# Tuning a nanobody against a bacterial DUF4911 protein

A tryptophan on a helix is the landmark of this site on a bacterial DUF4911 domain-containing protein. Charged residues share that helix, and beta strands run alongside it. The binder is a 126-residue nanobody (VHH).

Target sequence: MVTYELVIDEPDIWFVQSVLDTADHICMVDKTTMAGPKGHMKVMLSEEAEEDFVYLVKKLWQSSSFTYGRI

Starting nanobody: QVQLVESGGGLVQAGDSLRLSCAASGRTDGIATMAWFRQAPGKEREFVAAIKWSDGSTYYADSVRGRFTISKDNAKNTVNLRMNSLKSEDTAIYYCAAAGFRDTRYIYDADDYFYWGQGTQVTVSS

Predicted complex (target, then binder):
Amino acid sequence: MVTYELVIDEPDIWFVQSVLDTADHICMVDKTTMAGPKGHMKVMLSEEAEEDFVYLVKKLWQSSSFTYGRI
Amino acid sequence: QVQLVESGGGLVQAGDSLRLSCAASGRTDGIATMAWFRQAPGKEREFVAAIKWSDGSTYYADSVRGRFTISKDNAKNTVNLRMNSLKSEDTAIYYCAAAGFRDTRYIYDADDYFYWGQGTQVTVSS
Repeated sequence: MVTYELVIDEPDIWFVQSVLDTADHICMVDKTTMAGPKGHMKVMLSEEAEEDFVYLVKKLWQSSSFTYGRI
Repeated sequence: QVQLVESGGGLVQAGDSLRLSCAASGRTDGIATMAWFRQAPGKEREFVAAIKWSDGSTYYADSVRGRFTISKDNAKNTVNLRMNSLKSEDTAIYYCAAAGFRDTRYIYDADDYFYWGQGTQVTVSS
């Protein structure tokens, strides 16, 4: 089991959440904690799904403002 | 949605120093890593140096370690590359790159960077 953290500008959280929720065969959003203008979104996935998840996140990154990394 | 603009390239003699700058504009809040790559004629693009925004950690290719210094200016969204003791082998187009990854695993591979500048020529004559 692998966990990623996305740090997302508040206005973009709904869109990122929606895309990841649709990709429920790849990952599951666990929790989003607000810290000022940023949401810290925890995303859980199997090790087998990590490659697909990173590909999806790279596509999202082109259209939304966030950083990402495995924790 | 991110624009990167390099500056500071030029023609210098071996042993000289040069400072490159890369200014990022647009939706820069998504940048977690910035890097310099270079490409000499007839060669593949190679990693030079990178800096992580979160903790300021720096990473260097072995060929430039000890001679080049990467730094960042958070107030200006600018990354600099100070190049000392330049050699003819350093002649290349230098490209600034940016990505949203925080993981060290992705630092060295150009394919993991999505935004690129236009490049600035550095020519070192002997």

All structures and outcomes here are computed rather than measured, so real binding may differ. Numbering is sequential along each chain, not by an antibody scheme. Each variant is compared with its parent, the best design so far.

## 1. I31L

I31L is predicted to be binding-neutral. In the binder's CDR1, Ile31 only grazes target Trp61 and Thr67, while leucine rests against Trp61. Binder Gln1 gains a hydrogen bond, but binder Arg27 loses target Ser63 and Ser64, perhaps an even trade. Ile31 stays.

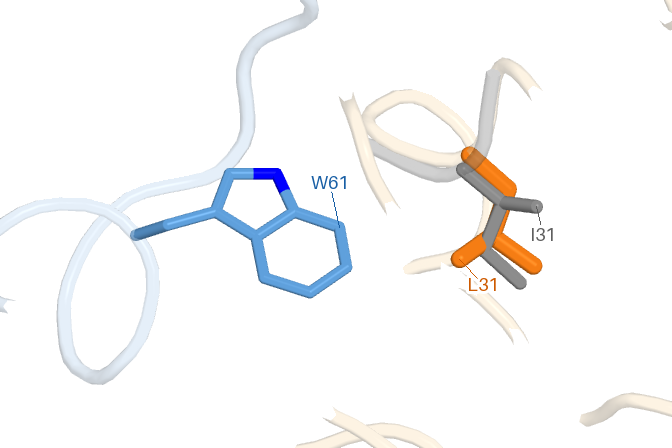
I31L beside target Trp61, with the old side chain gray, the new one orange and the target blue. These views use one predicted model apiece and draw its polar contacts as dashes; the discussion ignores those that don't recur across predictions.

## 2. R102L

R102L is worth a look, because it impairs predicted binding. In CDR3, Arg102 forms a salt bridge with target Glu5 and hydrogen-bonds to Glu5, Thr67 and Tyr68. The leucine variant cannot be placed reliably, plausibly because it lacks arginine's polar tip. Arg102 stays.

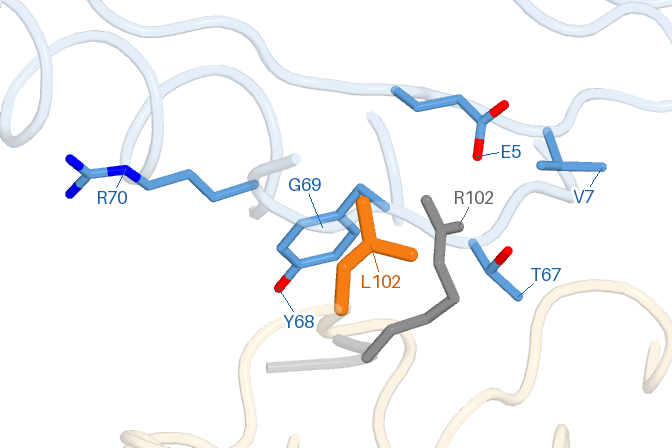
R102L laid onto the parent's pose, near target Glu5, Thr67 and Tyr68.

## 3. G100V

Given G100V, the variant is expected to fall short of the parent in binding. Gly100, in CDR3, makes a backbone-to-backbone hydrogen bond with target Tyr68. With valine no dependable complex emerges, so this close approach may leave no room for a side chain. Glycine stays.

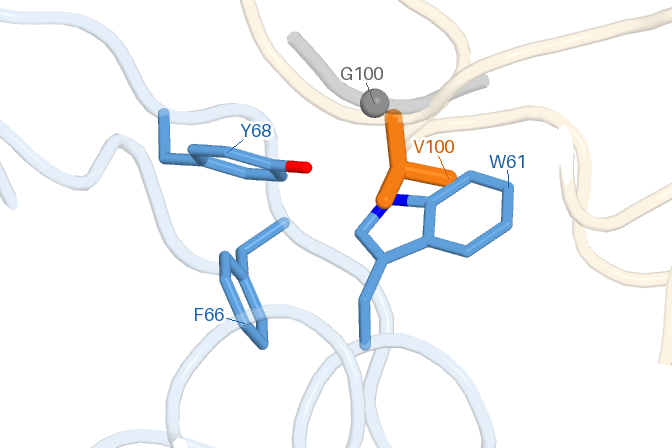
G100V laid onto the parent's pose, near target Trp61, Phe66 and Tyr68.

## 4. R105H

R105H is computed to be binding-neutral. CDR3's Arg105 hydrogen-bonds to target Tyr4 and pairs with Glu50, but sits near the target's like-charged Arg70. Histidine holds no lasting contact, while binder Tyr106 gains packing on target Val54. That gain and reduced repulsion may offset the losses. The parent stands.

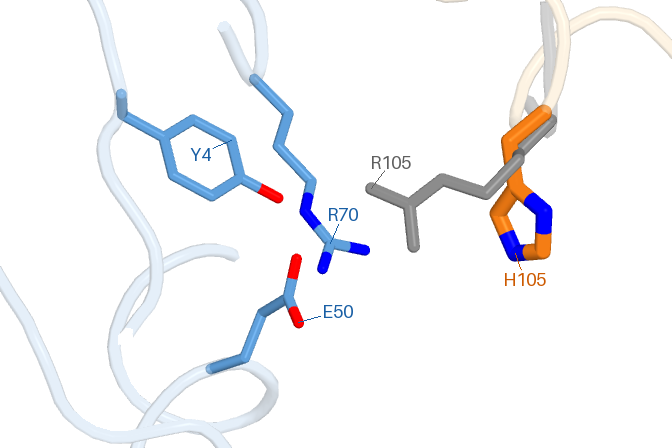
R105H with target Tyr4, Glu50 and Arg70.

## 5. F114Y

F114Y merits a look, because it hardly moves predicted binding. Phe114, in CDR3, lies against Lys58 and Trp61 on the target helix. Tyrosine keeps both and reaches Gln62, without evident benefit, and is not adopted.

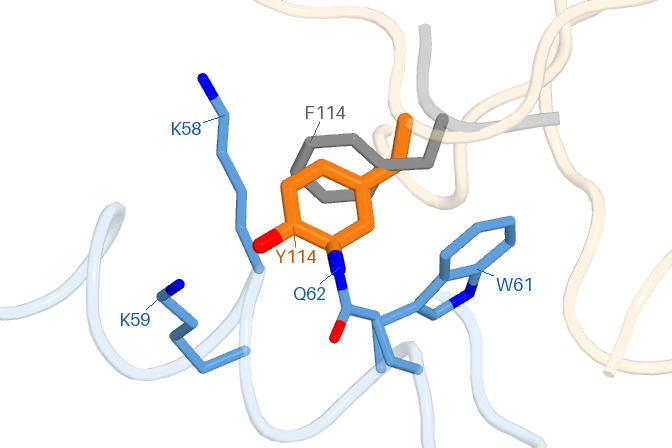
F114Y with target Lys58, Trp61 and Gln62.

## 6. G100W/D103E

Given G100W/D103E, binding is expected to be weaker than the parent's. Binder Gly100 and Asp103 normally follow the target strand from Tyr68 to Arg70, and the variant has no trustworthy placement. Crowding by tryptophan would fit the G100V result, but the two mutations are not separated. Neither is kept.

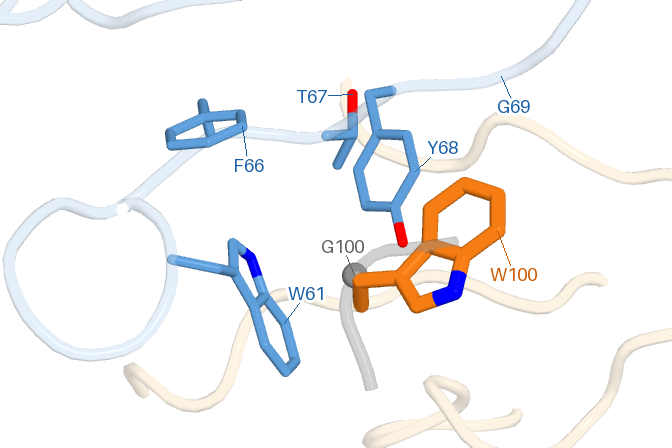
G100W with target Trp61, Phe66 and Tyr68.

## 7. D29S/F114V

D29S/F114V is a large gain for predicted binding. In CDR1, Asp29 holds a negative charge near target Asp9, whereas serine hydrogen-bonds to Asp9 and Ser65. Binder Val114 keeps the packing on target Lys58 and Trp61 and adds Gln62. Binder Ile31 settles against Trp61 and binder Asp111 gains a backbone hydrogen bond to Lys58, though binder Arg27 loses target Ser63 and Ser64.

Less repulsion and a closer fit on the helix could both contribute, and this variant cannot divide the credit. It becomes the parent.

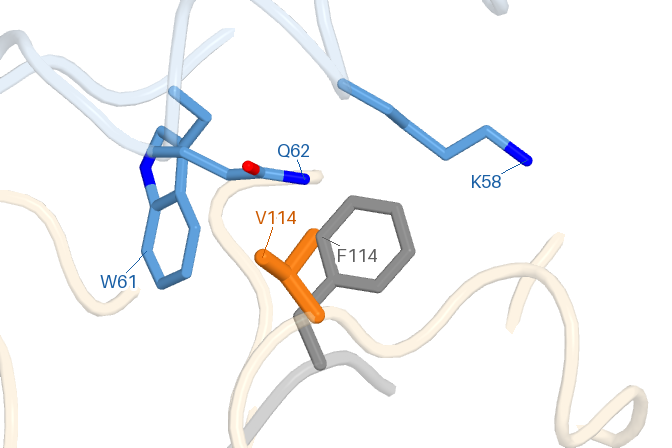
F114V with target Lys58, Trp61 and Gln62.

## 8. D112S

D112S is worth a look, because it sharply impairs modelled binding. CDR3's Asp112 forms a salt bridge with target Lys58, and with uncharged serine the binding position becomes uncertain. The charge may matter in this parent, or aspartate may help shape the loop. Asp112 stays.

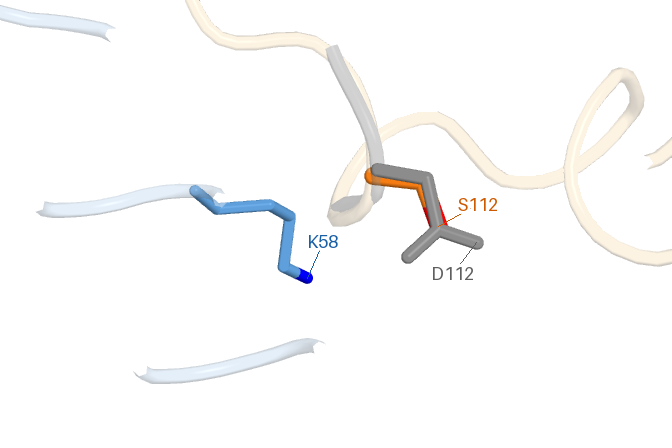
D112S laid onto the parent's pose, near target Lys58.

## 9. A98T

Given A98T, the variant is expected to surpass the parent in binding. Ala98, at the base of CDR3, scarcely reaches target Trp61. The somewhat larger threonine packs against it, probably filling a gap, although binder Gly30 loses a backbone hydrogen bond to target Ser65. Thr98 is carried forward.

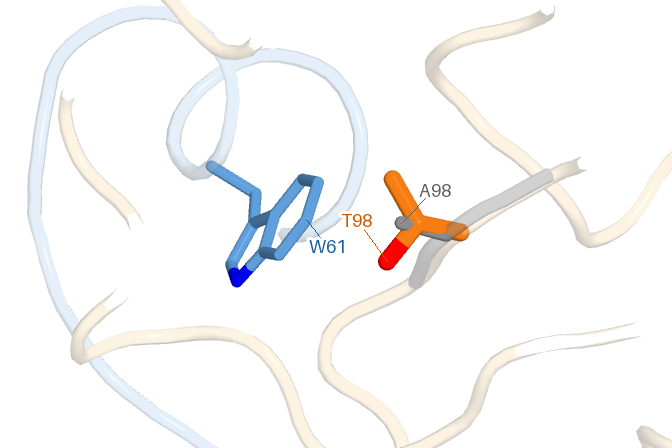
A98T with target Trp61.

## 10. Y106R

Y106R is a predicted gain for binding. CDR3's Tyr106 hydrogen-bonds to target Tyr4. Arginine does too, while adding a salt bridge to Glu50 and packing on Val54, so its long stem and charged tip seem to suit this end of the helix. Binder Asp112 loses its bridge to target Lys58, which is apparently dispensable here. Arg106 joins the parent.

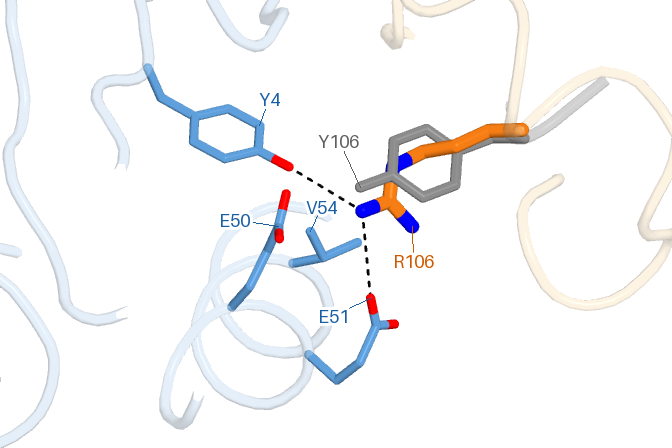
Y106R with target Tyr4, Glu50 and Val54.

## 11. G100E

G100E merits a look, because it greatly weakens predicted binding. Where glycine pairs with the backbone of target Tyr68, glutamate yields no reliable complex. Hydrophobic valine also fared worse here, so lack of space is a likelier common cause than charge. Glycine stays.

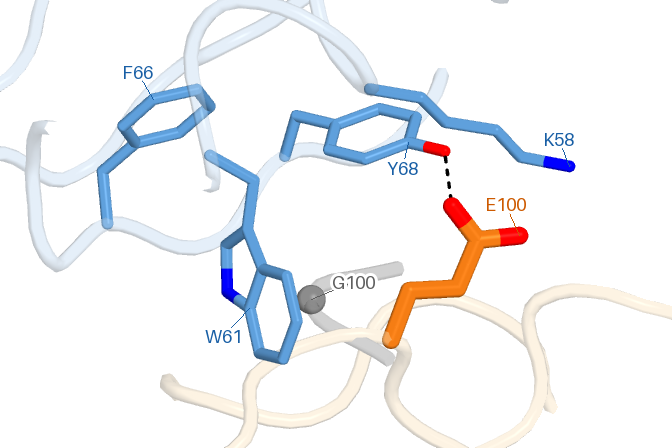
G100E with target Lys58, Trp61, Phe66 and Tyr68.

## 12. R102L

Given R102L on the current parent, binding is again expected to fall short. This time the contacts are readable: leucine keeps the packing on target Thr67 and Tyr68 and the backbone bond to Tyr68. The Glu5 salt bridge, the other hydrogen bonds and the Gly69 contact disappear, suggesting that arginine's polar tip matters. Arg102 stays.

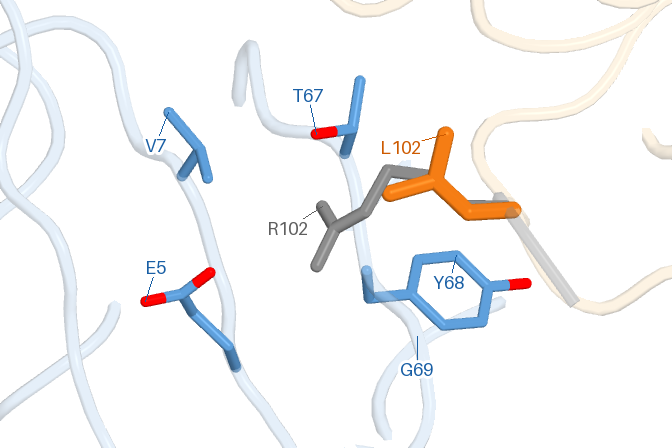
R102L with target Glu5, Thr67, Tyr68 and Gly69.

## 13. G30Y/V114I

G30Y/V114I is a large loss for computed binding. CDR1's Gly30 makes a backbone hydrogen bond to target Trp61, and binder Val114 sits against the same helix. The variant finds no convincing placement. Either added bulk could disturb the fit, and both mutations are dropped.

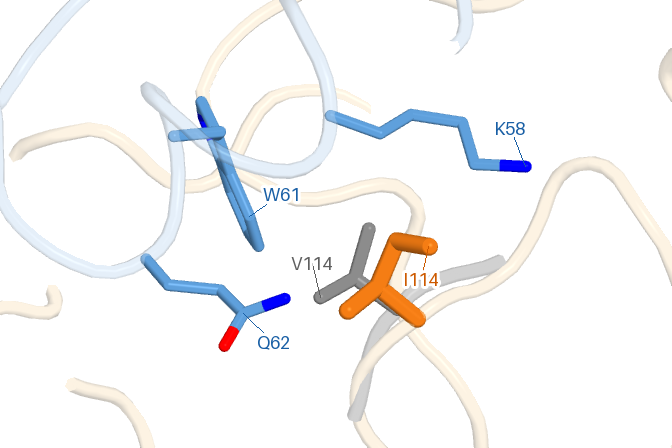
V114I laid onto the parent's pose, near target Lys58, Trp61 and Gln62.

## 14. F101V

F101V is worth a look, because it lowers predicted binding. Both side chains at this CDR3 position touch target Tyr68, although binder Arg106 loses its hydrogen bond to target Tyr4. The contacts explain little more, but a ring may cover Tyr68 better. Phe101 stays.

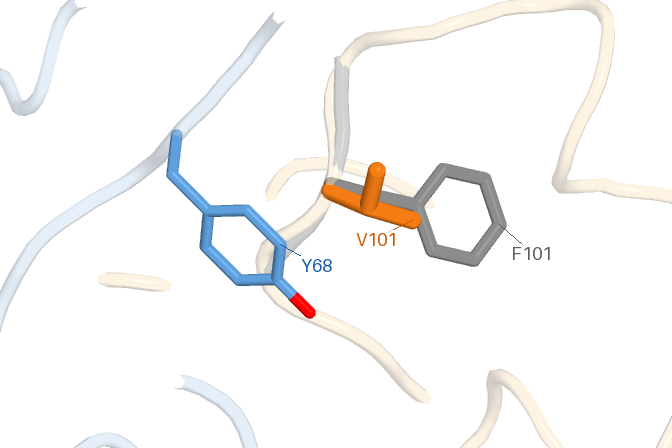
F101V with target Tyr68.

## 15. R105N/V114Y

Given R105N/V114Y, the variant is expected to bind far less well than the parent. Binder Asn105 gives up target Tyr4, Glu50 and Arg70, while binder Tyr114 trades target Gln62 for packing and a hydrogen bond with Tyr68. Binder Asp112 regains its salt bridge, but Arg106 loses its own, and binder Ile31 and Thr98 leave target Trp61. The ring may disrupt that packing, though neither mutation is isolated. The parent stands.

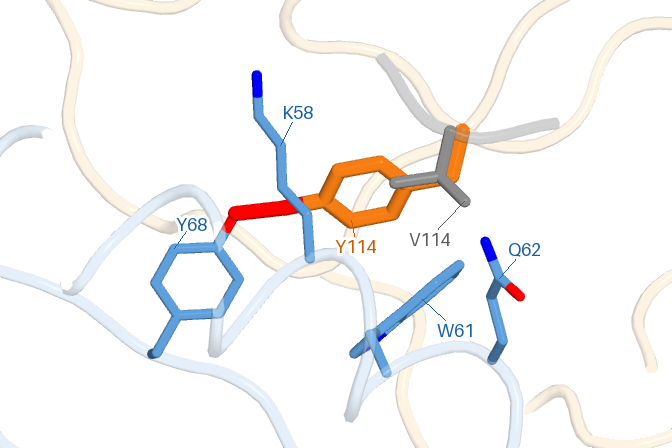
V114Y with target Lys58, Trp61, Gln62 and Tyr68.

## 16. V114F

V114F is a large predicted loss for binding. Phenylalanine still touches target Lys58 and Trp61 but misses Gln62, and binder Arg27 loses target Gln62 and Ser64. The return of binder Asp112's salt bridge does not compensate. This reversal isolates Val114 as important in this parent, perhaps because a compact side chain seats better on the helix. Valine stays.

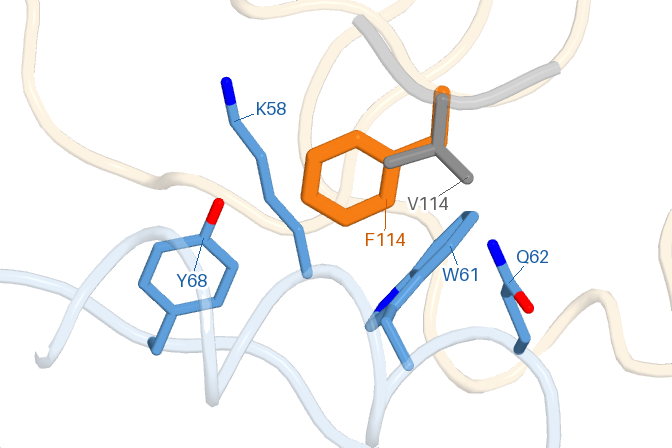
V114F with target Lys58, Trp61, Gln62 and Tyr68.

## 17. R105G/R106V

R105G/R106V merits a look, because it impairs modelled binding. Both binder arginines engage target Tyr4 and Glu50, and neither replacement keeps a stable contact. Binder Arg27 also loses its bond to target Gln62, and binder Asp103 its packing on target Arg70. Since R105H was neutral earlier, losing Arg106 may matter more, but that is untested. Both arginines stay.

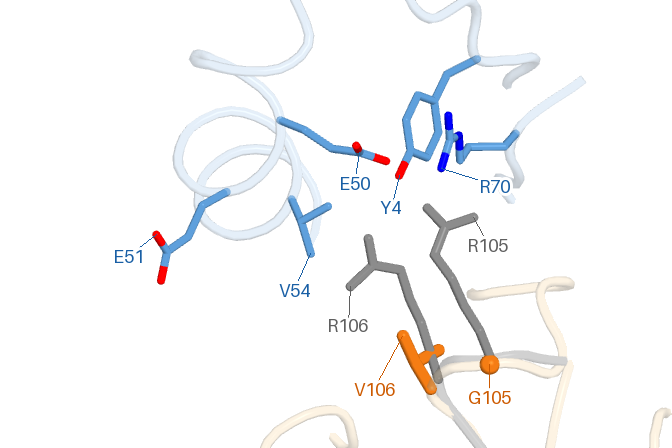
R105G/R106V with target Tyr4, Glu50, Val54 and Arg70.

## What this target wants

The best design is variant 10, carrying D29S/A98T/Y106R/F114V. It is predicted to bind far better than the start, with a confidently modelled interface.

Final sequence: QVQLVESGGGLVQAGDSLRLSCAASGRTSGIATMAWFRQAPGKEREFVAAIKWSDGSTYYADSVRGRFTISKDNAKNTVNLRMNSLKSEDTAIYYCATAGFRDTRRIYDADDYVYWGQGTQVTVSS

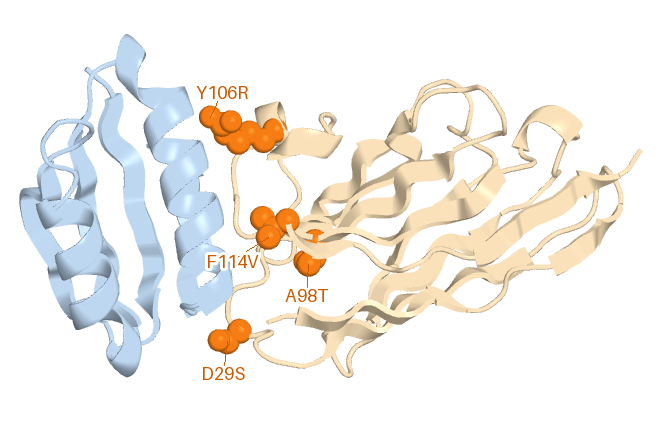
The final complex, with the target pale blue, the binder pale orange and side chains that differ from the start as orange spheres.

On the target helix, the predictions favor compact side chains around Trp61: threonine at binder position 98, and valine rather than an aromatic ring at 114. Further along, they favor arginine at binder 106 to reach target Tyr4, Glu50 and Val54.

Along the target strand, they favor binder Gly100 for backbone pairing with Tyr68, Phe101 for packing, and Arg102 for its polar contacts with target Glu5 and Thr67. Serine at binder 29 looks better suited than an acid beside target Asp9, though it was never tested alone.

The changes they disfavor include adding a side chain at binder 100, putting leucine at 102 and removing the arginines at 105 and 106 together. Binder Asp112 also deserves caution, since replacing it was costly in an earlier parent, even though its salt bridge is absent from the final model.